The target is an ESAT-6-like protein from Novacetimonas.

Target sequence: MIDTTALIGVLNDYDAALLRSREAIQAAFEQLEQSWTMFATVYSGQAAEQFADMFNASVLKMRECNEAMDAIQKALQVRIEVLTRLDTAGAGI

Starting binder sequence: SSPSAKRRAARRLLETLEDLATIFLEAFEKFNDDDPNEDVAEQFKEFFKPFFKFIKKHMRKEEK

Co-folded model of the target and the binder:
């Protein structure tokens, strides 16, 4: 039988790594927003409008990415809960 | 604004965009065993291509 305690530990490490990746993505996106604001102060007209259009569309894609990663984390947390209950039940049975 | 200020702003925008793309691709490589990650990564790559093209175009113009 596989050691369910060790598997739970591996899954918790995976969940933590995914969270760190999500946080890094969010931080980098905030830096991009700040860089865009600075760009808009020195560029005007068609160039700034073109970038603004592309940037606004990218916010929707970023939201979709965040939703997908959140779903993965929620599914992972359910798996951890199930394994924890099985590990505890096996010890008590 | 001066040509050098425009060049610095465009360079910084490219740098932050490259940083975001790098972090996203690293996440994709680490977690790509799940199909949702693969789909998300592809959508993000397709969206970044126009930004890189746009910034490189305007940085080249500002160098002149």
């Amino acid at each position: 039988m596989i050691d369910t305690t060790a598997l739970i530990g591996v899954l918790n490490d995976y969940d933590a790594a995914l969270l760190r990746s999500r946080e890094a993505i969010q931080a980098a996106f905030e830096q991009l927003e700040q860089s865009w604001t600075m760009f808009a102060t020195v560029y005007s007209g068609q160039a700034a409008e073109q970038f603004a259009d592309m940037f606004n569309a990218s916010v929707l894609k970023m939201r979709e990415c965040n939703e997908a990663m959140d779903a993965i984390q929620k599914a992972l947390q359910v798996r951890i809960e199930v394994l924890t209950r099985l590990d505890t039940a096996g010890a008590g049975i | 604004s001066s040509p050098s200020a425009k060049r610095r702003a465009a360079r910084r925008l490219l740098e932050t965009l490259e940083d975001l793309a790098t972090i996203f691709l690293e996440a994709f490589e680490k977690f790509n065993d799940d199909d949702p990650n693969e789909d998300v990564a592809e959508q993000f790559k397709e969206f970044f291509k126009p930004f890189f093209k746009f910034i490189k175009k305007h940085m080249r113009k500002e160098e002149k």

Every structure and effect described here is a computational prediction, and none has been confirmed by experiment.

## Mutant 1

The binder takes lysine 6 to alanine, arginine 12 to phenylalanine and phenylalanine 31 to tryptophan. Lys6 rests on target Val42 and Tyr43, Arg12 grazes target Ser35, and Phe31 meets target Tyr14, Ala17 and Leu18. This mutant is predicted to bind far worse than the starting design, which remains the incumbent. No reliable complex emerges, so the cause cannot be located.

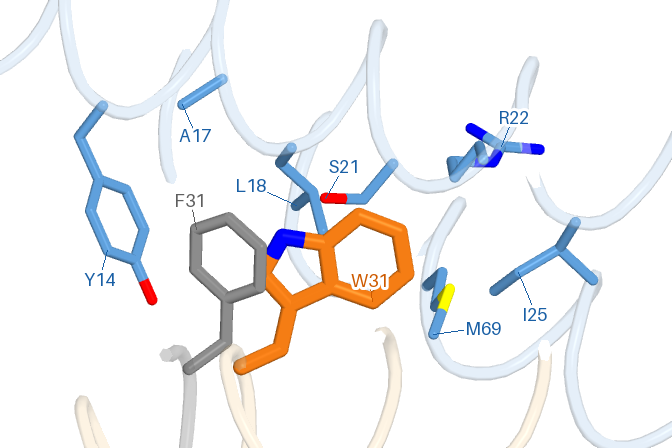
Phenylalanine 31 to tryptophan is overlaid on the earlier pose near target Tyr14, Ala17 and Leu18, with the old side chain gray, the new orange and target residues blue. These views use one predicted model apiece and draw its polar contacts as dashes; some don't hold up in repeat predictions, and the text doesn't count them.

## Mutant 2

Aspartate 34 to asparagine neutralizes a binder loop residue with no steady target contact. The mutant performs worse than the incumbent in the prediction and is dropped. Its placement is uncertain, and contacts offer no explanation.

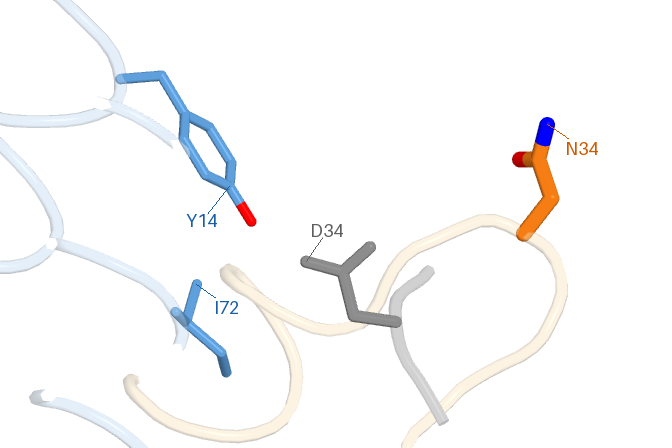
Aspartate 34 to asparagine is overlaid on the earlier pose near target Tyr14 and Ile72.

## Mutant 3

Lysine 6 to tyrosine accompanies phenylalanine 47 to tryptophan and isoleucine 55 to leucine. The original residues touch, respectively, target Val42 and Tyr43; Met54, Ala57, Ser58 and Lys61; and Phe51. These mutations likely make a much looser binder, and the incumbent stands. The larger rings may fit poorly, but no dependable pose is available to check.

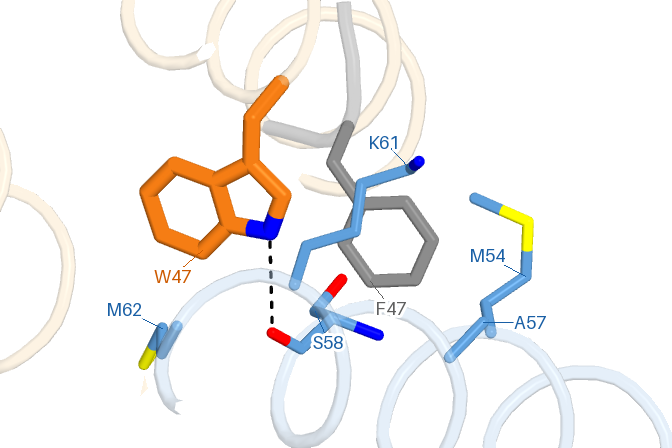
Phenylalanine 47 to tryptophan appears beside target Met54, Ser58 and Lys61.

## Mutant 4

The mutations are isoleucine 23 to alanine, alanine 27 to tyrosine, lysine 30 to isoleucine and phenylalanine 48 to leucine. Ile23 lies against target Ala24 and Ile25, Ala27 brushes target Ser21 and Ile25, Lys30 brushes target Ala17, and Phe48 has no lasting contact.

The predicted effect on binding is an improvement, and this mutant becomes the incumbent. Tyr27 spans target Leu18, Ser21, Arg22, Ile25 and Met69, while Ile30 covers target Tyr14, Ala17 and Leu18. Ala23 retains only target Ile25, and Leu48 stays uninvolved. Burying more of this largely nonpolar surface plausibly helps, although no mutation is isolated.

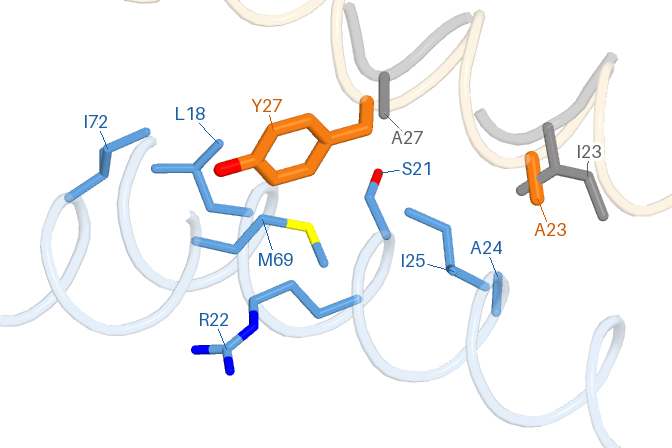
Alanine 27 to tyrosine and isoleucine 23 to alanine appear beside target Ser21, Arg22 and Ile25.

## Mutant 5

Valine 40 to leucine lengthens a second-helix side chain that contacts target Ala68. With it, the modelled binder appears to bind more tightly and becomes the incumbent. Leu40 only skims target Met69 and Ile72, but binder Phe44 gains target Cys65 as binder Phe24 loses it, and the two chains' Phe51 residues meet. The benefit may come from this repacking.

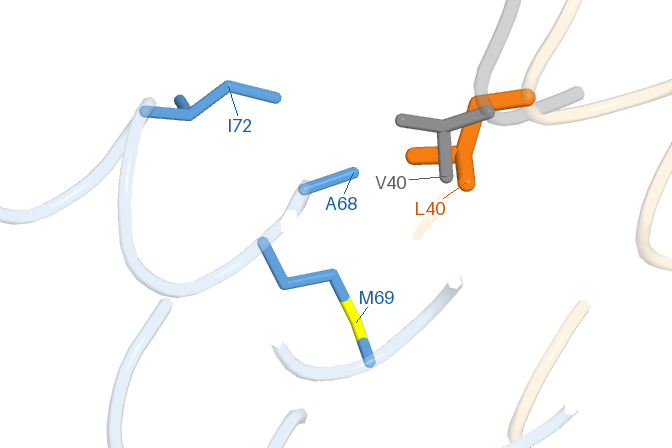
Valine 40 to leucine appears beside target Ala68, Met69 and Ile72.

## Mutant 6

Histidine 58 to phenylalanine replaces a binder ring touching target Tyr43 and Ala47. The mutation seems to leave predicted complex formation about the same and is not kept. Phe58 additionally reaches target Phe39, so an extra aromatic contact need not bring a gain.

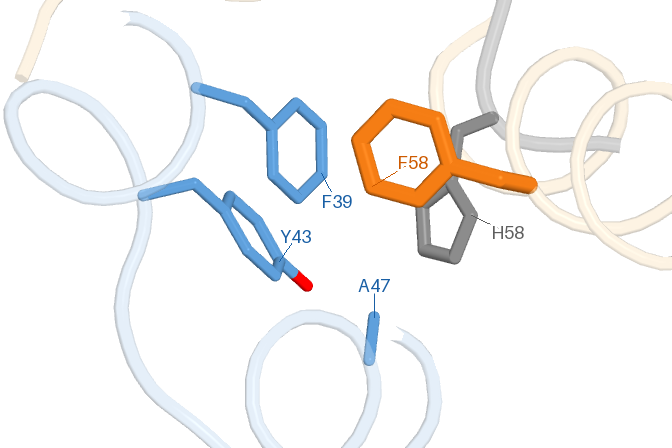
Histidine 58 to phenylalanine appears beside target Phe39, Tyr43 and Ala47.

## Mutant 7

Arginine 7 to asparagine joins leucine 20 to glutamate and phenylalanine 24 to tyrosine. Arg7 grazes target Tyr43, Leu20 sits on target Ala28 and Phe29, and Phe24 meets target Ile25 and Met62. The mutant is predicted to bind far worse than the incumbent and is discarded. No credible pose results, perhaps because burying a charge and a hydroxyl among nonpolar residues is costly.

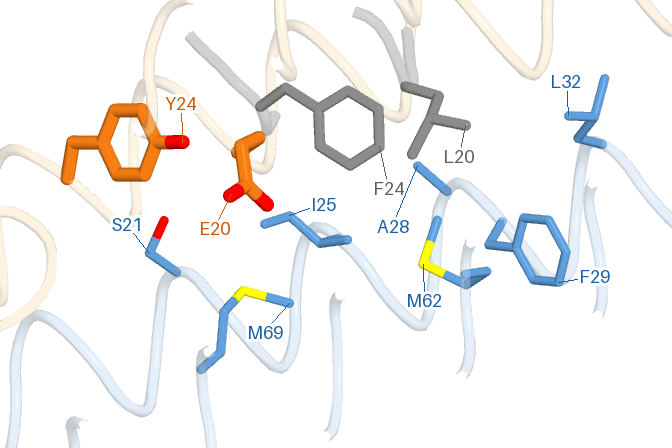
Leucine 20 to glutamate and phenylalanine 24 to tyrosine are overlaid on the earlier pose near target Ile25, Phe29 and Met62.

## Mutant 8

This mutant combines arginine 12 to lysine, isoleucine 30 to phenylalanine, proline 36 to alanine and phenylalanine 51 to tyrosine. Arg12 hydrogen-bonds to target Gln31, Ile30 covers target Tyr14, Ala17 and Leu18, and Pro36 has no steady partner. Binder Phe51 meets target Phe51, Met54, Phe55 and Ser58.

Its computed performance falls below the incumbent's, and it is set aside. Lys12 trades target Gln31 for Met38, Phe30 loses target Leu18, Tyr51 loses target Phe55, and Ala36 remains uninvolved. New hydrogen bonds, from Tyr51 to target Ser58 and through the backbone between Phe30 and target Tyr14, apparently fail to compensate.

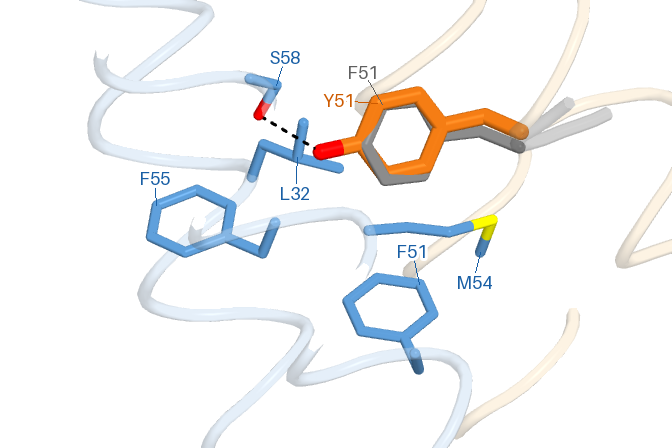
Phenylalanine 51 to tyrosine appears beside target Phe51, Phe55 and Ser58.

## Mutant 9

Phenylalanine 31 to isoleucine and phenylalanine 44 to valine accompany histidine 58 to phenylalanine. Phe31 touches target Tyr14, Leu18 and Ile72, Phe44 target Cys65, and His58 target Tyr43 and Ala47. The combination is expected to make a tighter binder and becomes the incumbent.

Ile31 keeps target Leu18 and Ile72, Val44 scarcely reaches target Cys65, and Phe58 adds target Phe39. Since Phe58 alone is neutral, the smaller side chains may contribute by easing crowding.

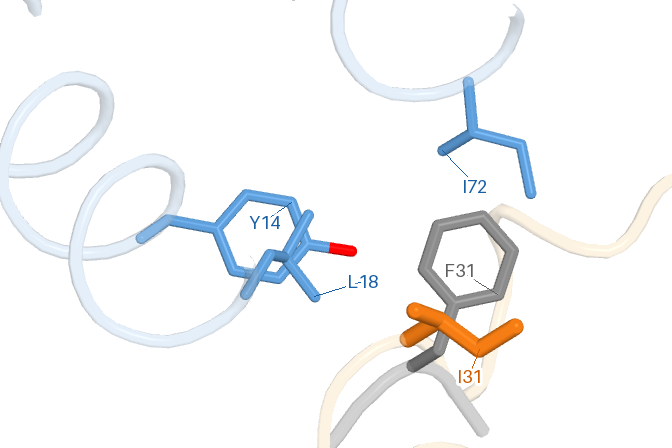
Phenylalanine 31 to isoleucine appears beside target Tyr14, Leu18 and Ile72.

## Mutant 10

The mutations are arginine 12 to glutamate, leucine 20 to lysine and glutamate 62 to proline. Arg12 and Glu62 hydrogen-bond to target Gln31 and Tyr43, respectively, and Leu20 contacts target Ala28 and Phe29. The predicted effect is a large reduction in binding, so the incumbent stays. The complex cannot be placed reliably. Either charge at position 20 has now accompanied a severe loss, suggesting a need for a nonpolar residue, though proline could also disrupt the helix end.

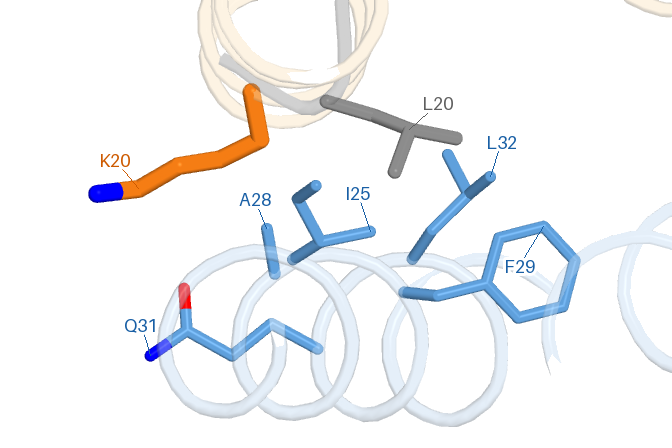
Leucine 20 to lysine appears beside target Ile25, Ala28 and Phe29.

## Mutant 11

Serine 1 to isoleucine and alanine 10 to methionine join isoleucine 30 to glutamine and isoleucine 31 to lysine. Ser1 touches target Val42, and Ala10 grazes target Phe39 and Tyr43. Both isoleucines contact target Leu18, with Ile30 also on Tyr14 and Ile31 on Ile72.

The modelled binder appears to bind less tightly, and the incumbent is retained. Ile1 keeps target Val42, Met10 rests on target Phe39, and Gln30 hydrogen-bonds to target Ser21. Neither Gln30 nor Lys31 holds target Leu18, a loss of hydrophobic burial that may outweigh these gains.

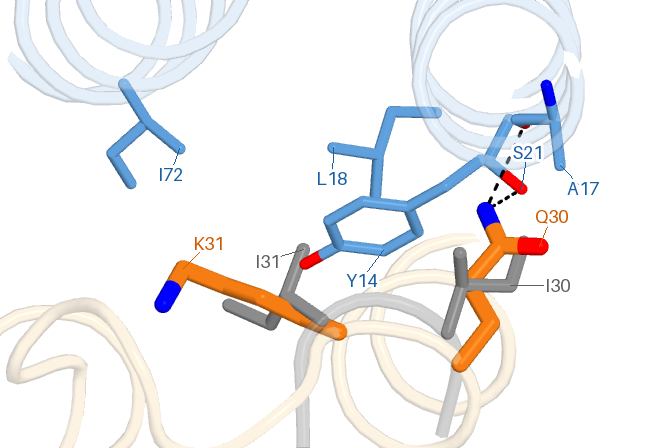
Isoleucine 30 to glutamine and isoleucine 31 to lysine appear beside target Leu18, Ser21 and Ile72.

## Mutant 12

This mutant carries leucine 13 to isoleucine, threonine 16 to aspartate, phenylalanine 24 to valine and phenylalanine 47 to threonine. Leu13 nestles among target Ser35, Trp36, Phe39 and Phe51, while Thr16 touches target Gln31 and Leu32 and hydrogen-bonds to Ser35. Phe24 meets target Ile25 and Met62, and Phe47 target Ser58, Lys61 and Met62.

In the prediction, these mutations strongly disfavor complex formation, and none is kept. Asp16 preserves the hydrogen bond, but Ile13 loses target Trp36, Val24 loses target Met62, and Thr47 touches only target Cys65. The central interface is probably underfilled.

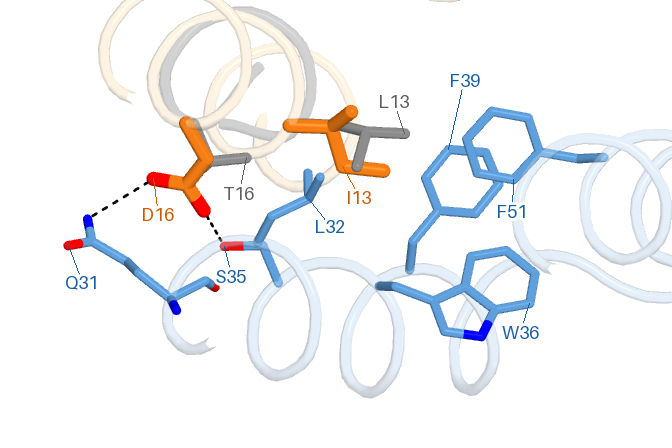
Leucine 13 to isoleucine and threonine 16 to aspartate appear beside target Leu32, Ser35 and Trp36.

## Mutant 13

Serine 1 to leucine and lysine 6 to leucine accompany phenylalanine 24 to methionine. Ser1 and Lys6 touch target Val42, Lys6 also meets target Tyr43 with a backbone hydrogen bond, and Phe24 contacts target Ile25 and Met62. The mutant is predicted to bind far worse, leaving the incumbent in place. Leu1 disengages, Leu6 adds target Phe39 but loses the hydrogen bond, and Met24 keeps the same partners. These modest shifts do not explain so large a loss.

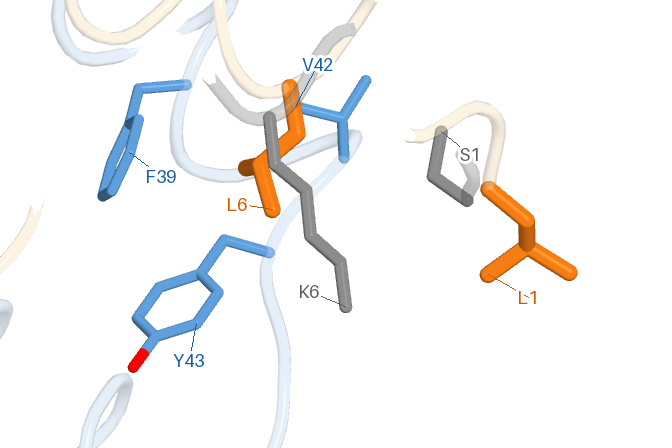
Lysine 6 to leucine and serine 1 to leucine appear with target Phe39, Val42 and Tyr43.

## Mutant 14

The mutations are tyrosine 27 to alanine, isoleucine 31 to valine and phenylalanine 47 to tryptophan. Tyr27 covers target Ser21, Arg22, Ile25 and Met69, Ile31 target Leu18 and Ile72, and Phe47 target Ser58, Lys61 and Met62. The mutant performs worse than the incumbent in the model and is dropped. Val31 and Trp47 retain those partners, whereas Ala27 hardly reaches the target, making the missing ring the likeliest cause.

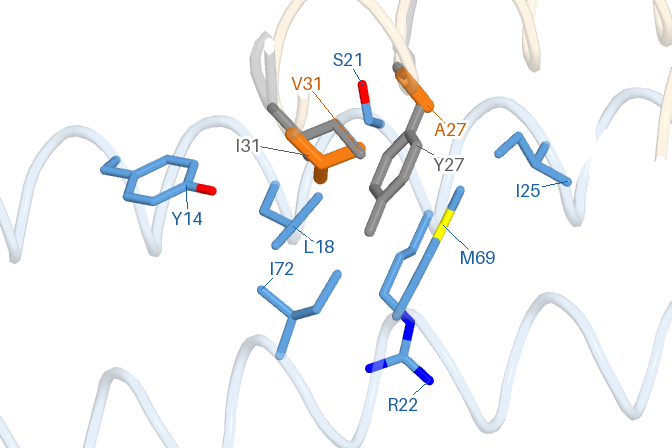
Tyrosine 27 to alanine and isoleucine 31 to valine appear beside target Leu18, Ile25 and Met69.

## Mutant 15

Arginine 12 to tyrosine and threonine 16 to tyrosine join tyrosine 27 to asparagine. Arg12 and Thr16 hydrogen-bond to target Gln31 and Ser35, respectively, and Tyr27 covers the patch around target Ile25. The predicted result is a much looser binder, and the incumbent stands. No trustworthy pose forms; crowding at position 16 and lost coverage at 27 are both possible causes.

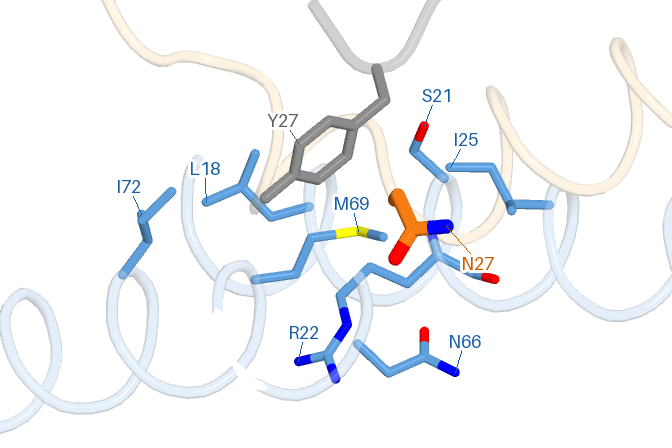
Tyrosine 27 to asparagine is overlaid on the earlier pose near target Ser21, Ile25 and Met69.

## Mutant 16

Lysine 6 to arginine accompanies aspartate 34 to asparagine and proline 50 to aspartate. Lys6 contacts target Val42 and Tyr43, Asp34 now hydrogen-bonds to target Tyr14, and Pro50 skims target Met54. The computed effect on binding is an improvement, giving a new incumbent.

The replacements keep their partners, though the hydrogen bonds at positions 6 and 34 disappear. Elsewhere, binder Leu13 gains target Leu32 and binder Ile30 gains target Ala17. Removing proline may regularize the second helix. Asn34 alone is unfavorable in the starting design, so its effect may depend on context or be masked here.

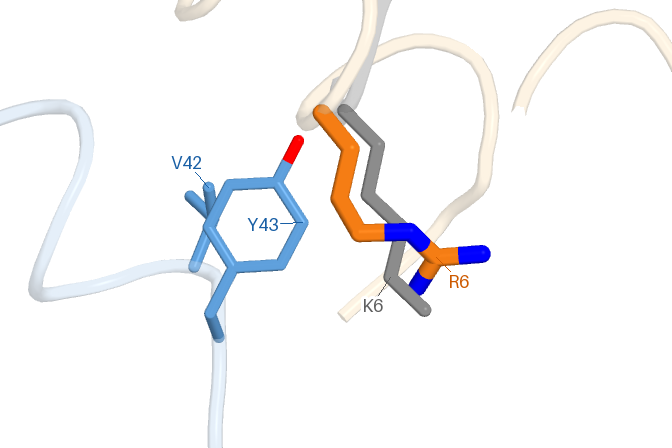
Lysine 6 to arginine appears beside target Val42 and Tyr43.

## What the predictions favor

Mutant 16 is the best design overall and is predicted to bind far better than the start. It accumulates the mutations of mutants 4, 5, 9 and 16.

Final binder sequence: SSPSARRRAARRLLETLEDLATAFLEYFEIINDNDPNEDLAEQVKEFLKDFFKFIKKFMRKEEK

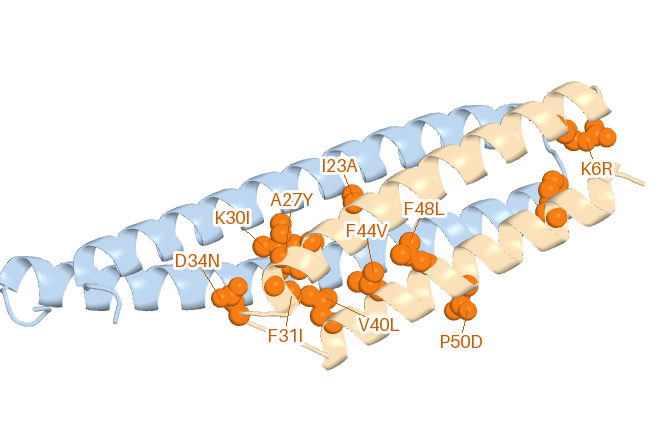
The final complex shows the target in pale blue and the binder in pale orange, with mutated side chains as orange spheres.

The predictions favor a long hydrophobic face. On the binder's first helix, Leu13 fits beside target Trp36 and Phe39, and Leu20 and Phe24 flank target Ile25. Position 27 suits a large ring reaching target Met69, and positions 30 and 31 suit isoleucines over target Leu18. The second helix contributes Leu40 near target Cys65 and Ala68, with phenylalanines 47, 51 and 54 along the target stretch from Gln50 to Met62.

Polar residues serve at specific sites: a long basic side chain at 6 over target Val42 and Tyr43, Arg12 and Thr16 hydrogen-bonding to target Gln31 and Ser35, and Asp35 forming a salt bridge with target Arg79.

Although most evidence comes from combined mutations, the predictions argue against charge at binder position 20, polar residues at 30 and 31, smaller side chains at 24 and 27, and trading hydrophobic packing for hydrogen bonds.